User: What surface of the bacterial endoribonuclease YbeY does this antibody Fv cover?
Target: MGSRSRGNQIAVASAGVRVPLGAKLLRQIVEAVLEKERKSGAMVNLTFLSAGRMRSLHRRAFGRSSLTDVIAFSLAHGGTVVGDIYICPQVARKNAKELGVRFREEIVRLVVHGTLHVLGYDHPEGEARQRSPMWLRQERYVRSLAS
Starting Fv: VH: EVQLQQSGAELVKPGASVKLSCTASGFFLADYFIHWVKQRPEQGLEWIGRIDGEDGETKYDPKFQGKATITADTSSNTAYLQLSSLTSEDTAVYYCARDRTFDYWGQGTTLTVSS VL: DIVLTQSQKFMSTSVGDRVSVTCKASQNVYFYLAWYQQKPGQSPKALIYSAALRESGVPDRFTGSGSGTDFTLTISNVQSEDLAEYFCQQYRTVLTTFGGGTKLEIK

Co-folded model of the target and the binder:
Amino acid sequence: MGSRSRGNQIAVASAGVRVPLGAKLLRQIVEAVLEKERKSGAMVNLTFLSAGRMRSLHRRAFGRSSLTDVIAFSLAHGGTVVGDIYICPQVARKNAKELGVRFREEIVRLVVHGTLHVLGYDHPEGEARQRSPMWLRQERYVRSLAS
Amino acid sequence: EVQLQQSGAELVKPGASVKLSCTASGFFLADYFIHWVKQRPEQGLEWIGRIDGEDGETKYDPKFQGKATITADTSSNTAYLQLSSLTSEDTAVYYCARDRTFDYWGQGTTLTVSS
Amino acid sequence: DIVLTQSQKFMSTSVGDRVSVTCKASQNVYFYLAWYQQKPGQSPKALIYSAALRESGVPDRFTGSGSGTDFTLTISNVQSEDLAEYFCQQYRTVLTTFGGGTKLEIK
């Protein structure tokens, strides 16, 4: 099964950071979410960044100096799914330890989270995030894809 | 296919130590967290602690600090719970379980502490 | 410590009925709430994770709901094999805790 079985194009890149999953598996995860969400013809870029580069991106994109785990941009026009997902593995590792979960599971969670954002799902900031329909959708995917 | 097989029942005297085992099949212990849970007759479940199969890092409920020691041997795919300075309050069934949502449980090991 | 309270220690019902088991958390646990079934003489079995998501192989008649501090496990069309004790578990932090359990009896 390739990443283009529904005409989706998924590119994966890392910028000198260690990721606990290979590019093929990462593409398969994004493809699985897109397929279950009934999307085809999507173009998704998934990029893993160092803490410094993520902080810089967060500042350039949102004017915030804090480090974050994932930034996703939905760039869609006319019903075509186009988006960019940026993930910081350093923050993901910290999250995983705090949550008592596998580093690779937390990476899967952030990839799923970013993909759902590219698809137009959203959530409230802060504590209300874990009460949103997006959160439950995310956790269902994580259960099936991280195992 | 996924199974957690625990060691057999133990009868021990107060003041002794015991080491209970939990062997995984159908998955590699190094890829998961293993938790230990205590259940006394007619009482609820008490979380003891867990071990990260990847690097051996442990966390314990404060009530079990100094009482319980959790270890793992990835070469034998086995996690262990050692209980020290046993008293009658340690008489219970002990379970191992996989990951924070306890998706698989062992069959339990009955520990009886009696003089 | 996050305390989980299952206020009903025993509940009695009949085959075909609908029954609800409640669980209250002393602090906000968001959706980090799981439910377990323990039949007599058996180890616990996972039913629900993330408050509302069924584990694989769990019948549709088991439904989890709630978030934050108030949670419910609902069993619709109760079957005789549902005779068990039901426990909630919070896993918001690594220091996970369990409710005291609710024993469901089938008349």
């Amino acid at each position: 099964m390739g990443s283009r079985s529904r005409g989706n194009q998924i590119a994966v890149a890392s910028a000198g950071v260690r990721v606990p999953l290979g590019a093929k598996l990462l593409r398969q995860i994004v493809e699985a979410v897109l397929e279950k969400e009934r999307k085809s013809g999507a173009m998704v870029n998934l990029t893993f960044l160092s803490a410094g580069r993520m902080r810089s991106l967060h500042r350039r994109a949102f004017g915030r100096s804090s480090l974050t785990d994932v930034i996703a941009f939905s760039l869609a026009h006319g019903g075509t799914v186009v988006g960019d997902i940026y993930i910081c593995p350093q923050v993901a590792r910290k999250n995983a330890k705090e949550l008592g979960v596998r580093f690779r599971e937390e990476i899967v969670r952030l990839v799923v989270h970013g993909t759902l954002h590219v698809l137009g799902y959203d959530h409230p900031e802060g504590e209300a995030r874990q009460r949103s329909p997006m959160w439950l959708r995310q956790e269902r995917y994580v259960r099936s894809l991280a195992s | 296919e996924v199974q957690l097989q625990q060691s057999g029942a133990e009868l021990v005297k107060p003041g002794a130590s015991v080491k209970l085992s939990c062997t995984a099949s159908g998955f590699f212990l190094a890829d998961y967290f293993i938790h230990w849970v205590k259940q006394r007759p007619e009482q609820g479940l008490e979380w003891i602690g867990r071990i990260d199969g990847e690097d051996g890092e442990t966390k314990y409920d404060p009530k079990f600090q100094g009482k319980a020691t959790i270890t793992a041997d990835t070469s034998s795919n086995t996690a262990y719970l050692q209980l020290s300075s046993l008293t009658s309050e340690d008489t219970a069934v002990y379970y191992c379980a996989r990951d924070r949502t306890f998706d698989y449980w062992g069959q339990g090991t009955t520990l009886t502490v009696s003089s | 410590d996050i305390v989980l309270t299952q206020s009903q220690k025993f509940m009695s019902t009949s085959v075909g009925d609908r029954v609800s088991v409640t669980c209250k958390a002393s602090q906000n646990v968001y959706f980090y709430l799981a439910w377990y079934q323990q039949k007599p003489g058996q180890s616990p079995k996972a039913l629900i994770y993330s408050a509302a998501l069924r584990e694989s192989g769990v019948p549709d008649r088991f439904t989890g709901s709630g978030s934050g501090t108030d949670f419910t496990l609902t069993i619709s069309n109760v079957q005789s094999e549902d005779l068990a004790e039901y426990f909630c578990q919070q896993y918001r932090t690594v220091l996970t805790t369990f409710g005291g359990g609710t024993k469901l009896e089938i008349k």

Advisor: It covers a largely helical face and the adjoining loops. The heavy chain mainly meets target K97 to R102, the light chain meets E127 to R140, and both reach R143. Numbering runs sequentially along each chain. All structures and binding outcomes here are computed predictions, with nothing measured.

User: What happens with heavy-chain F102L and light-chain F31Y together?

Advisor: This mutant scores above the start and becomes the baseline, carrying both swaps forward. Heavy-chain 102, in CDR-H3, has no lasting target contact before or after. In CDR-L1, F31 lies against target Q130, R131, W135 and L136, while Y31 keeps Q130 and W135. Heavy-chain R100 loses a hydrogen bond to the target's L99 backbone. These contacts don't explain the gain, and neither swap can be credited alone.

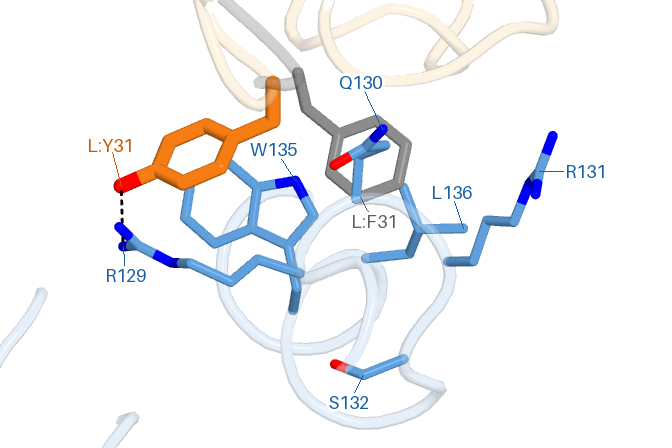
Light-chain F31Y near target Q130, R131, W135 and L136, with the old side chain gray, the new one orange and target residues blue. These views use one predicted model apiece and draw its polar contacts as dashes; the text follows the consensus of the predictions, so the two can differ.

User: How does light-chain S50D fare?

Advisor: It scores far below the baseline. S50, in CDR-L2, rests against target E139, and the mutant cannot be placed reliably. Repulsion between neighboring carboxylates is a plausible cause.

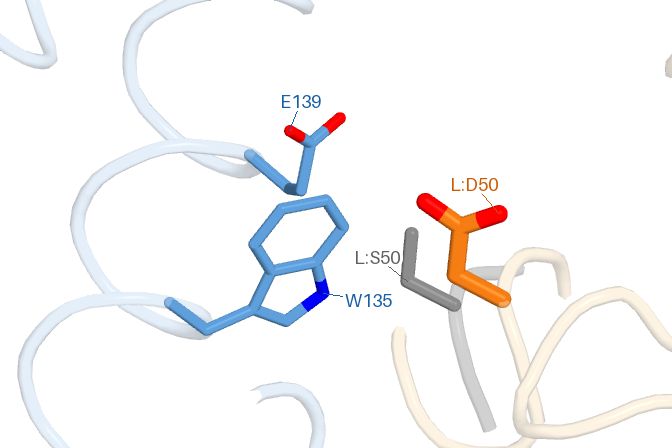
Light-chain S50D beside target W135 and E139.

User: And light-chain S50T?

Advisor: The mutant scores level with the baseline, so serine stays. Threonine touches target E139 as serine does, suggesting that a small, neutral side chain fits here even with an added methyl.

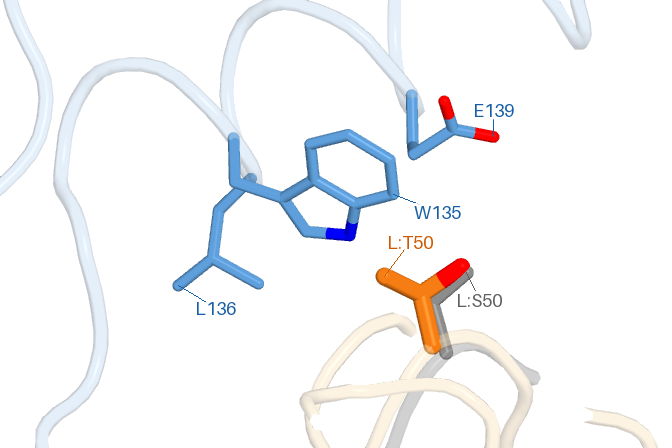
Light-chain S50T with target W135, L136 and E139.

User: What does light-chain Y30Q do?

Advisor: The score is essentially unchanged, and Y30 is kept. This CDR-L1 ring only grazes target Q130, and glutamine finds no stable partner, so little seems to be at stake. Salt bridges from heavy-chain D52 and E54 to target R102 appear without a net benefit.

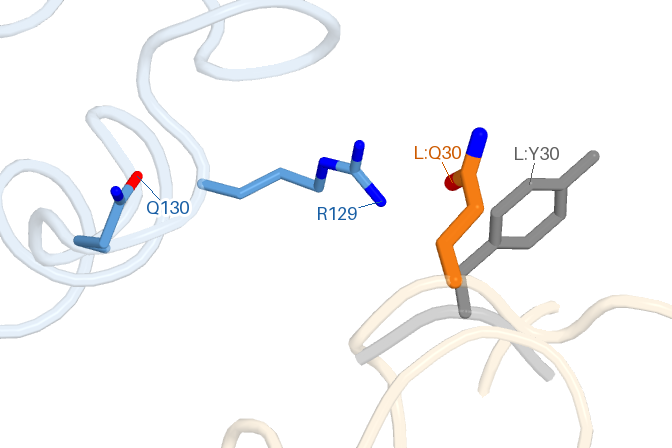
Light-chain Y30Q near target R129 and Q130.

User: What about light-chain E55D?

Advisor: It ties with the baseline, which keeps E55. Either acid at this CDR-L2 position forms a salt bridge with target R143, so the shorter reach appears sufficient.

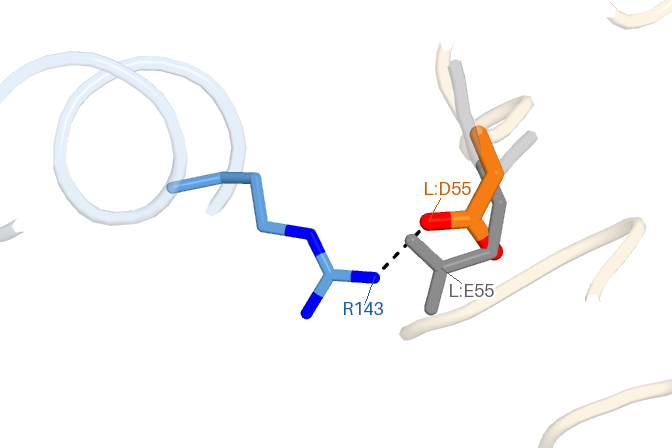
Light-chain E55D and target R143.

User: How does heavy-chain R100Y turn out?

Advisor: It falls far below the baseline. R100, in CDR-H3, lies against target V101 despite the like charge of nearby target R109. Tyrosine removes that charge, yet yields no trustworthy model of the complex. Arginine's shape may matter more than the repulsion.

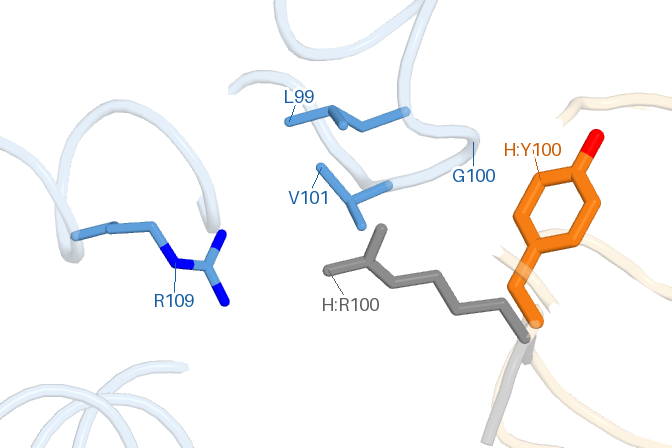
Heavy-chain R100Y among target L99, G100, V101 and R109.

User: Suppose heavy-chain T101Q is paired with light-chain S50R?

Advisor: The pair scores far below the baseline. T101, in CDR-H3, hydrogen-bonds to target R143, and S50 touches E139, but the mutant's placement is uncertain. Arginine could in principle pair with E139. Both replacements are larger, so crowding is possible, though their effects can't be separated.

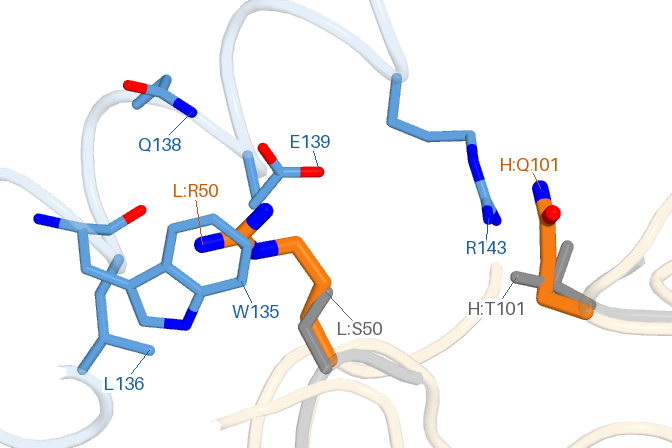
Light-chain S50R and heavy-chain T101Q, laid onto the earlier design's pose, near target W135, E139 and R143.

User: And light-chain Y49F with S50Y?

Advisor: Together they land far below the baseline, with no dependable binding arrangement. Framework residue Y49 normally leans on target R143, and S50 on E139. The first swap removes a hydroxyl and the second adds a bulky ring, and either could be responsible.

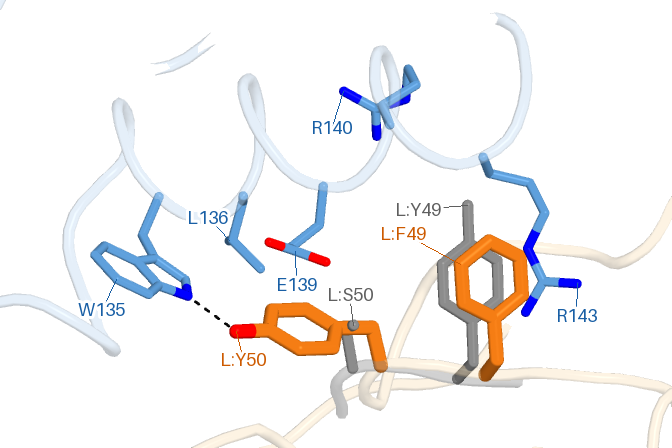
Light-chain Y49F and S50Y facing target E139, R140 and R143.

User: What comes of heavy-chain R100K?

Advisor: This mutant scores far below the baseline. Lysine hydrogen-bonds to the target's L99 backbone, and heavy-chain D99 gains a salt bridge to target R102, but arginine's contact with V101 is gone. Since tyrosine also fares poorly, the site probably favors arginine's long chain and flat tip over charge or bulk alone.

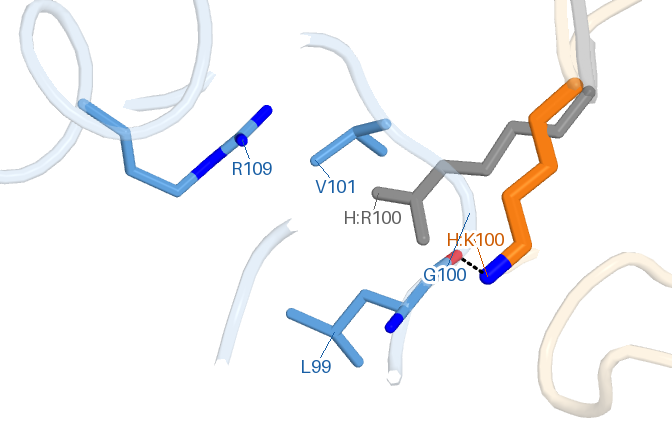
Heavy-chain R100K beside target L99, V101 and R109.

User: How about heavy-chain T101W?

Advisor: Its score drops far below the baseline. Threonine's hydroxyl, which bonds to target R143, gives way to a large indole, and the complex is no longer predicted with confidence. The space likely suits a compact polar residue.

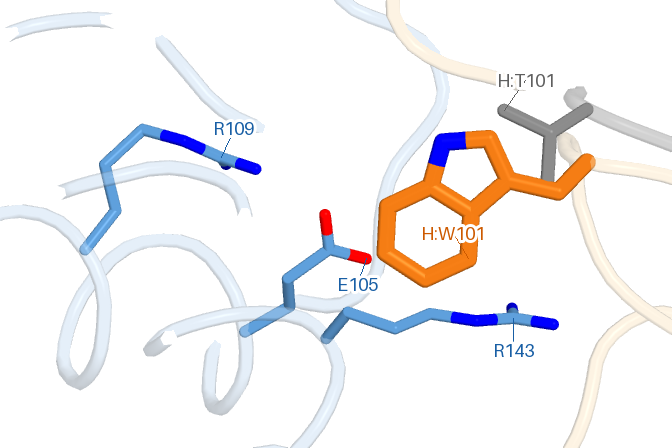
Heavy-chain T101W with target E105, R109 and R143.

User: Where does light-chain Y31P land?

Advisor: It scores below the baseline. Proline keeps tyrosine's contact with target Q130 but loses W135. Heavy-chain R100 regains its bond to the target's L99 backbone and light-chain R92 pairs with target E127, without making up the difference. An aromatic ring against W135 seems valuable, though proline may also distort the loop.

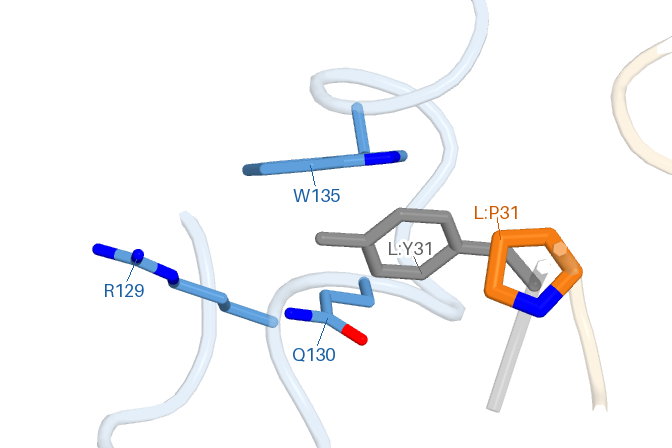
Light-chain Y31P near target Q130 and W135.

User: What is the result of light-chain A52Y?

Advisor: It comes in below the baseline. Alanine in CDR-L2 just brushes target L136, whereas tyrosine presses against it, and heavy-chain R100 again bonds to the target's L99 backbone. These added contacts leave the decline unexplained.

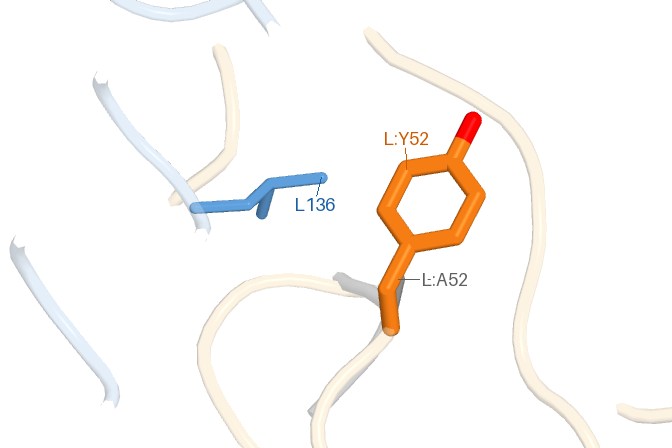
Light-chain A52Y next to target L136.

User: And light-chain V94T?

Advisor: There is no real change in score, so valine remains. In CDR-L3 it skims target E98, L99 and G100, while the similarly shaped threonine skims only E98, which suggests a peripheral position. Heavy-chain D52 and E54 again pair with target R102, to no evident advantage.

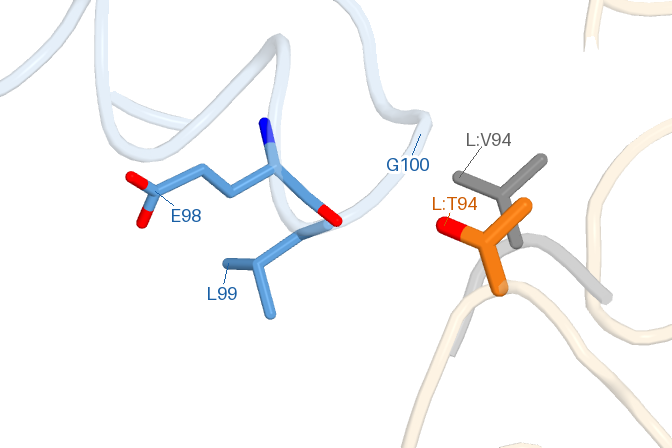
Light-chain V94T by target E98, L99 and G100.

User: What does heavy-chain Y32W do?

Advisor: It scores above the baseline and replaces it, so W32 joins the two swaps already kept. Both rings at this CDR-H1 position lie against target R102. The broader indole may offer arginine more surface for packing and cation–pi attraction, although the contact partner is unchanged.

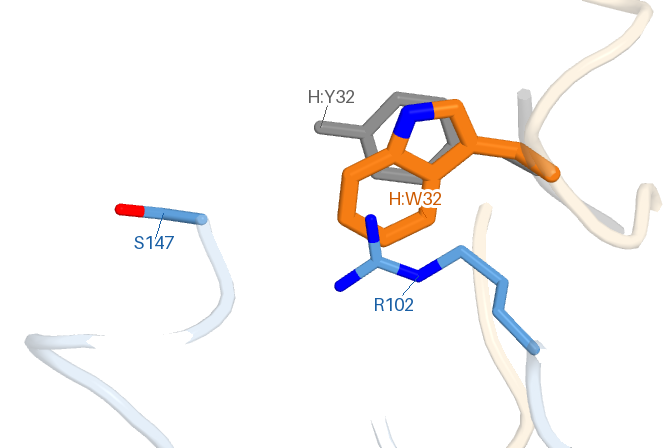
Heavy-chain Y32W with target R102 and S147.

User: How do light-chain Y31T and E55A do together?

Advisor: The mutant scores below the new baseline. There, Y31 spans target Q130, R131, W135 and L136, while threonine holds only Q130, adding hydrogen bonds to it. Alanine gives up E55's salt bridge to target R143. Contact with target R131 also passes from light-chain Y30 to S67. Losing the ring, the charge or both could account for the drop.

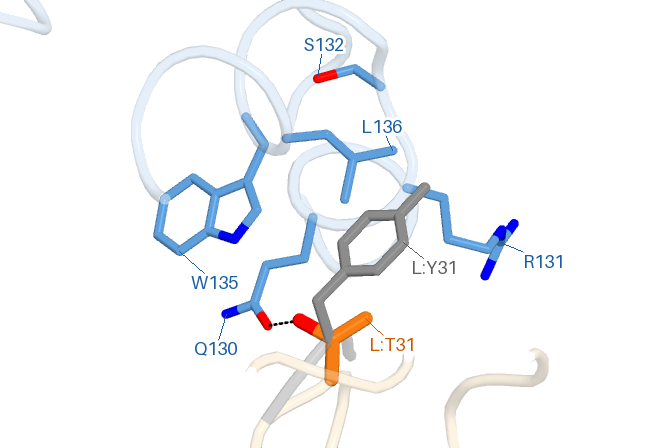
Light-chain Y31T near target Q130, R131, W135 and L136.

User: What about heavy-chain T101G?

Advisor: Glycine scores below the baseline. The hydrogen bond to target R143 disappears and nothing takes its place. The loss is milder than with tryptophan, consistent with a site that rewards a small hydroxyl and tolerates a gap better than bulk.

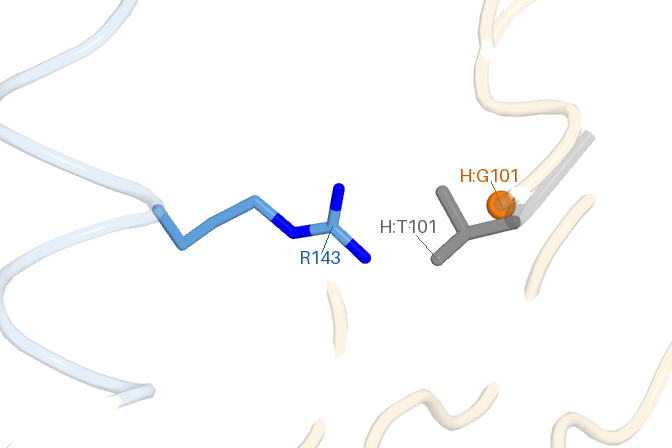
Heavy-chain T101G opposite target R143.

User: And heavy-chain D103P with light-chain S50E?

Advisor: That combination scores far below the baseline. Proline loses D103's faint contact with target R143 and may reshape CDR-H3. Where S50 lightly touches target L136 and E139, glutamate sits against E139, like charge to like charge. A new backbone hydrogen bond from heavy-chain D31 to target R102 doesn't compensate. Repulsion would fit the S50D result, but proline's share is unknown.

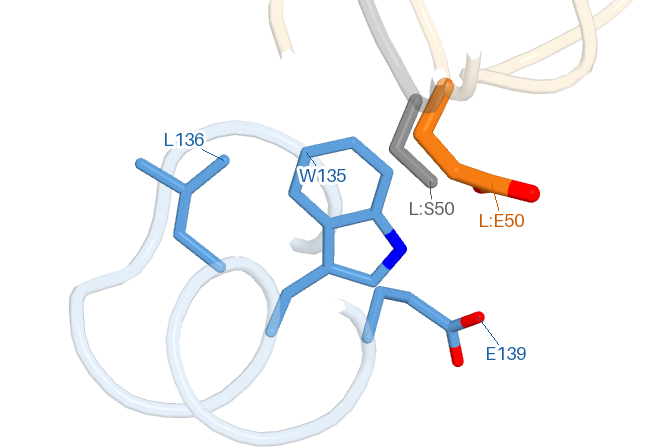
Light-chain S50E beside target W135, L136 and E139.

User: Which design is best overall?

Advisor: The Fv with heavy-chain Y32W and F102L and light-chain F31Y scores far above the start, and its interface is predicted with confidence.
Final Fv: VH: EVQLQQSGAELVKPGASVKLSCTASGFFLADWFIHWVKQRPEQGLEWIGRIDGEDGETKYDPKFQGKATITADTSSNTAYLQLSSLTSEDTAVYYCARDRTLDYWGQGTTLTVSS VL: DIVLTQSQKFMSTSVGDRVSVTCKASQNVYYYLAWYQQKPGQSPKALIYSAALRESGVPDRFTGSGSGTDFTLTISNVQSEDLAEYFCQQYRTVLTTFGGGTKLEIK

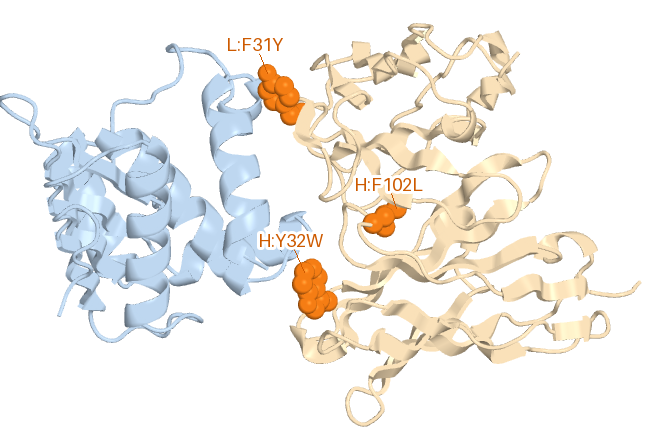
The whole final complex, with the target pale blue, the binder pale orange and side chains that differ from the start as orange spheres.

User: What does this target want from a binder?

Advisor: The predictions favor aromatic rings on two patches. Heavy-chain W32 covers target R102, with F33 over G100 and V101. Light-chain Y30, Y31 and Y32 share the surface around Q130, R131 and W135, with L53 alongside on L136, E139 and R140.

Acids meet the target's basic residues: heavy-chain D52, D55 and E57 surround K97, while heavy-chain D99 and light-chain E55, where aspartate also serves, pair with R143. Light-chain Y49 flanks that same arginine.

The models prefer arginine at heavy-chain 100, a compact hydroxyl at heavy-chain 101, and a small, neutral residue at light-chain 50. Light-chain 30 and 94 look more forgiving. They disfavor an acid facing target E139, bulky rings at heavy-chain 101 or light-chain 52, and removing the ring at light-chain 31.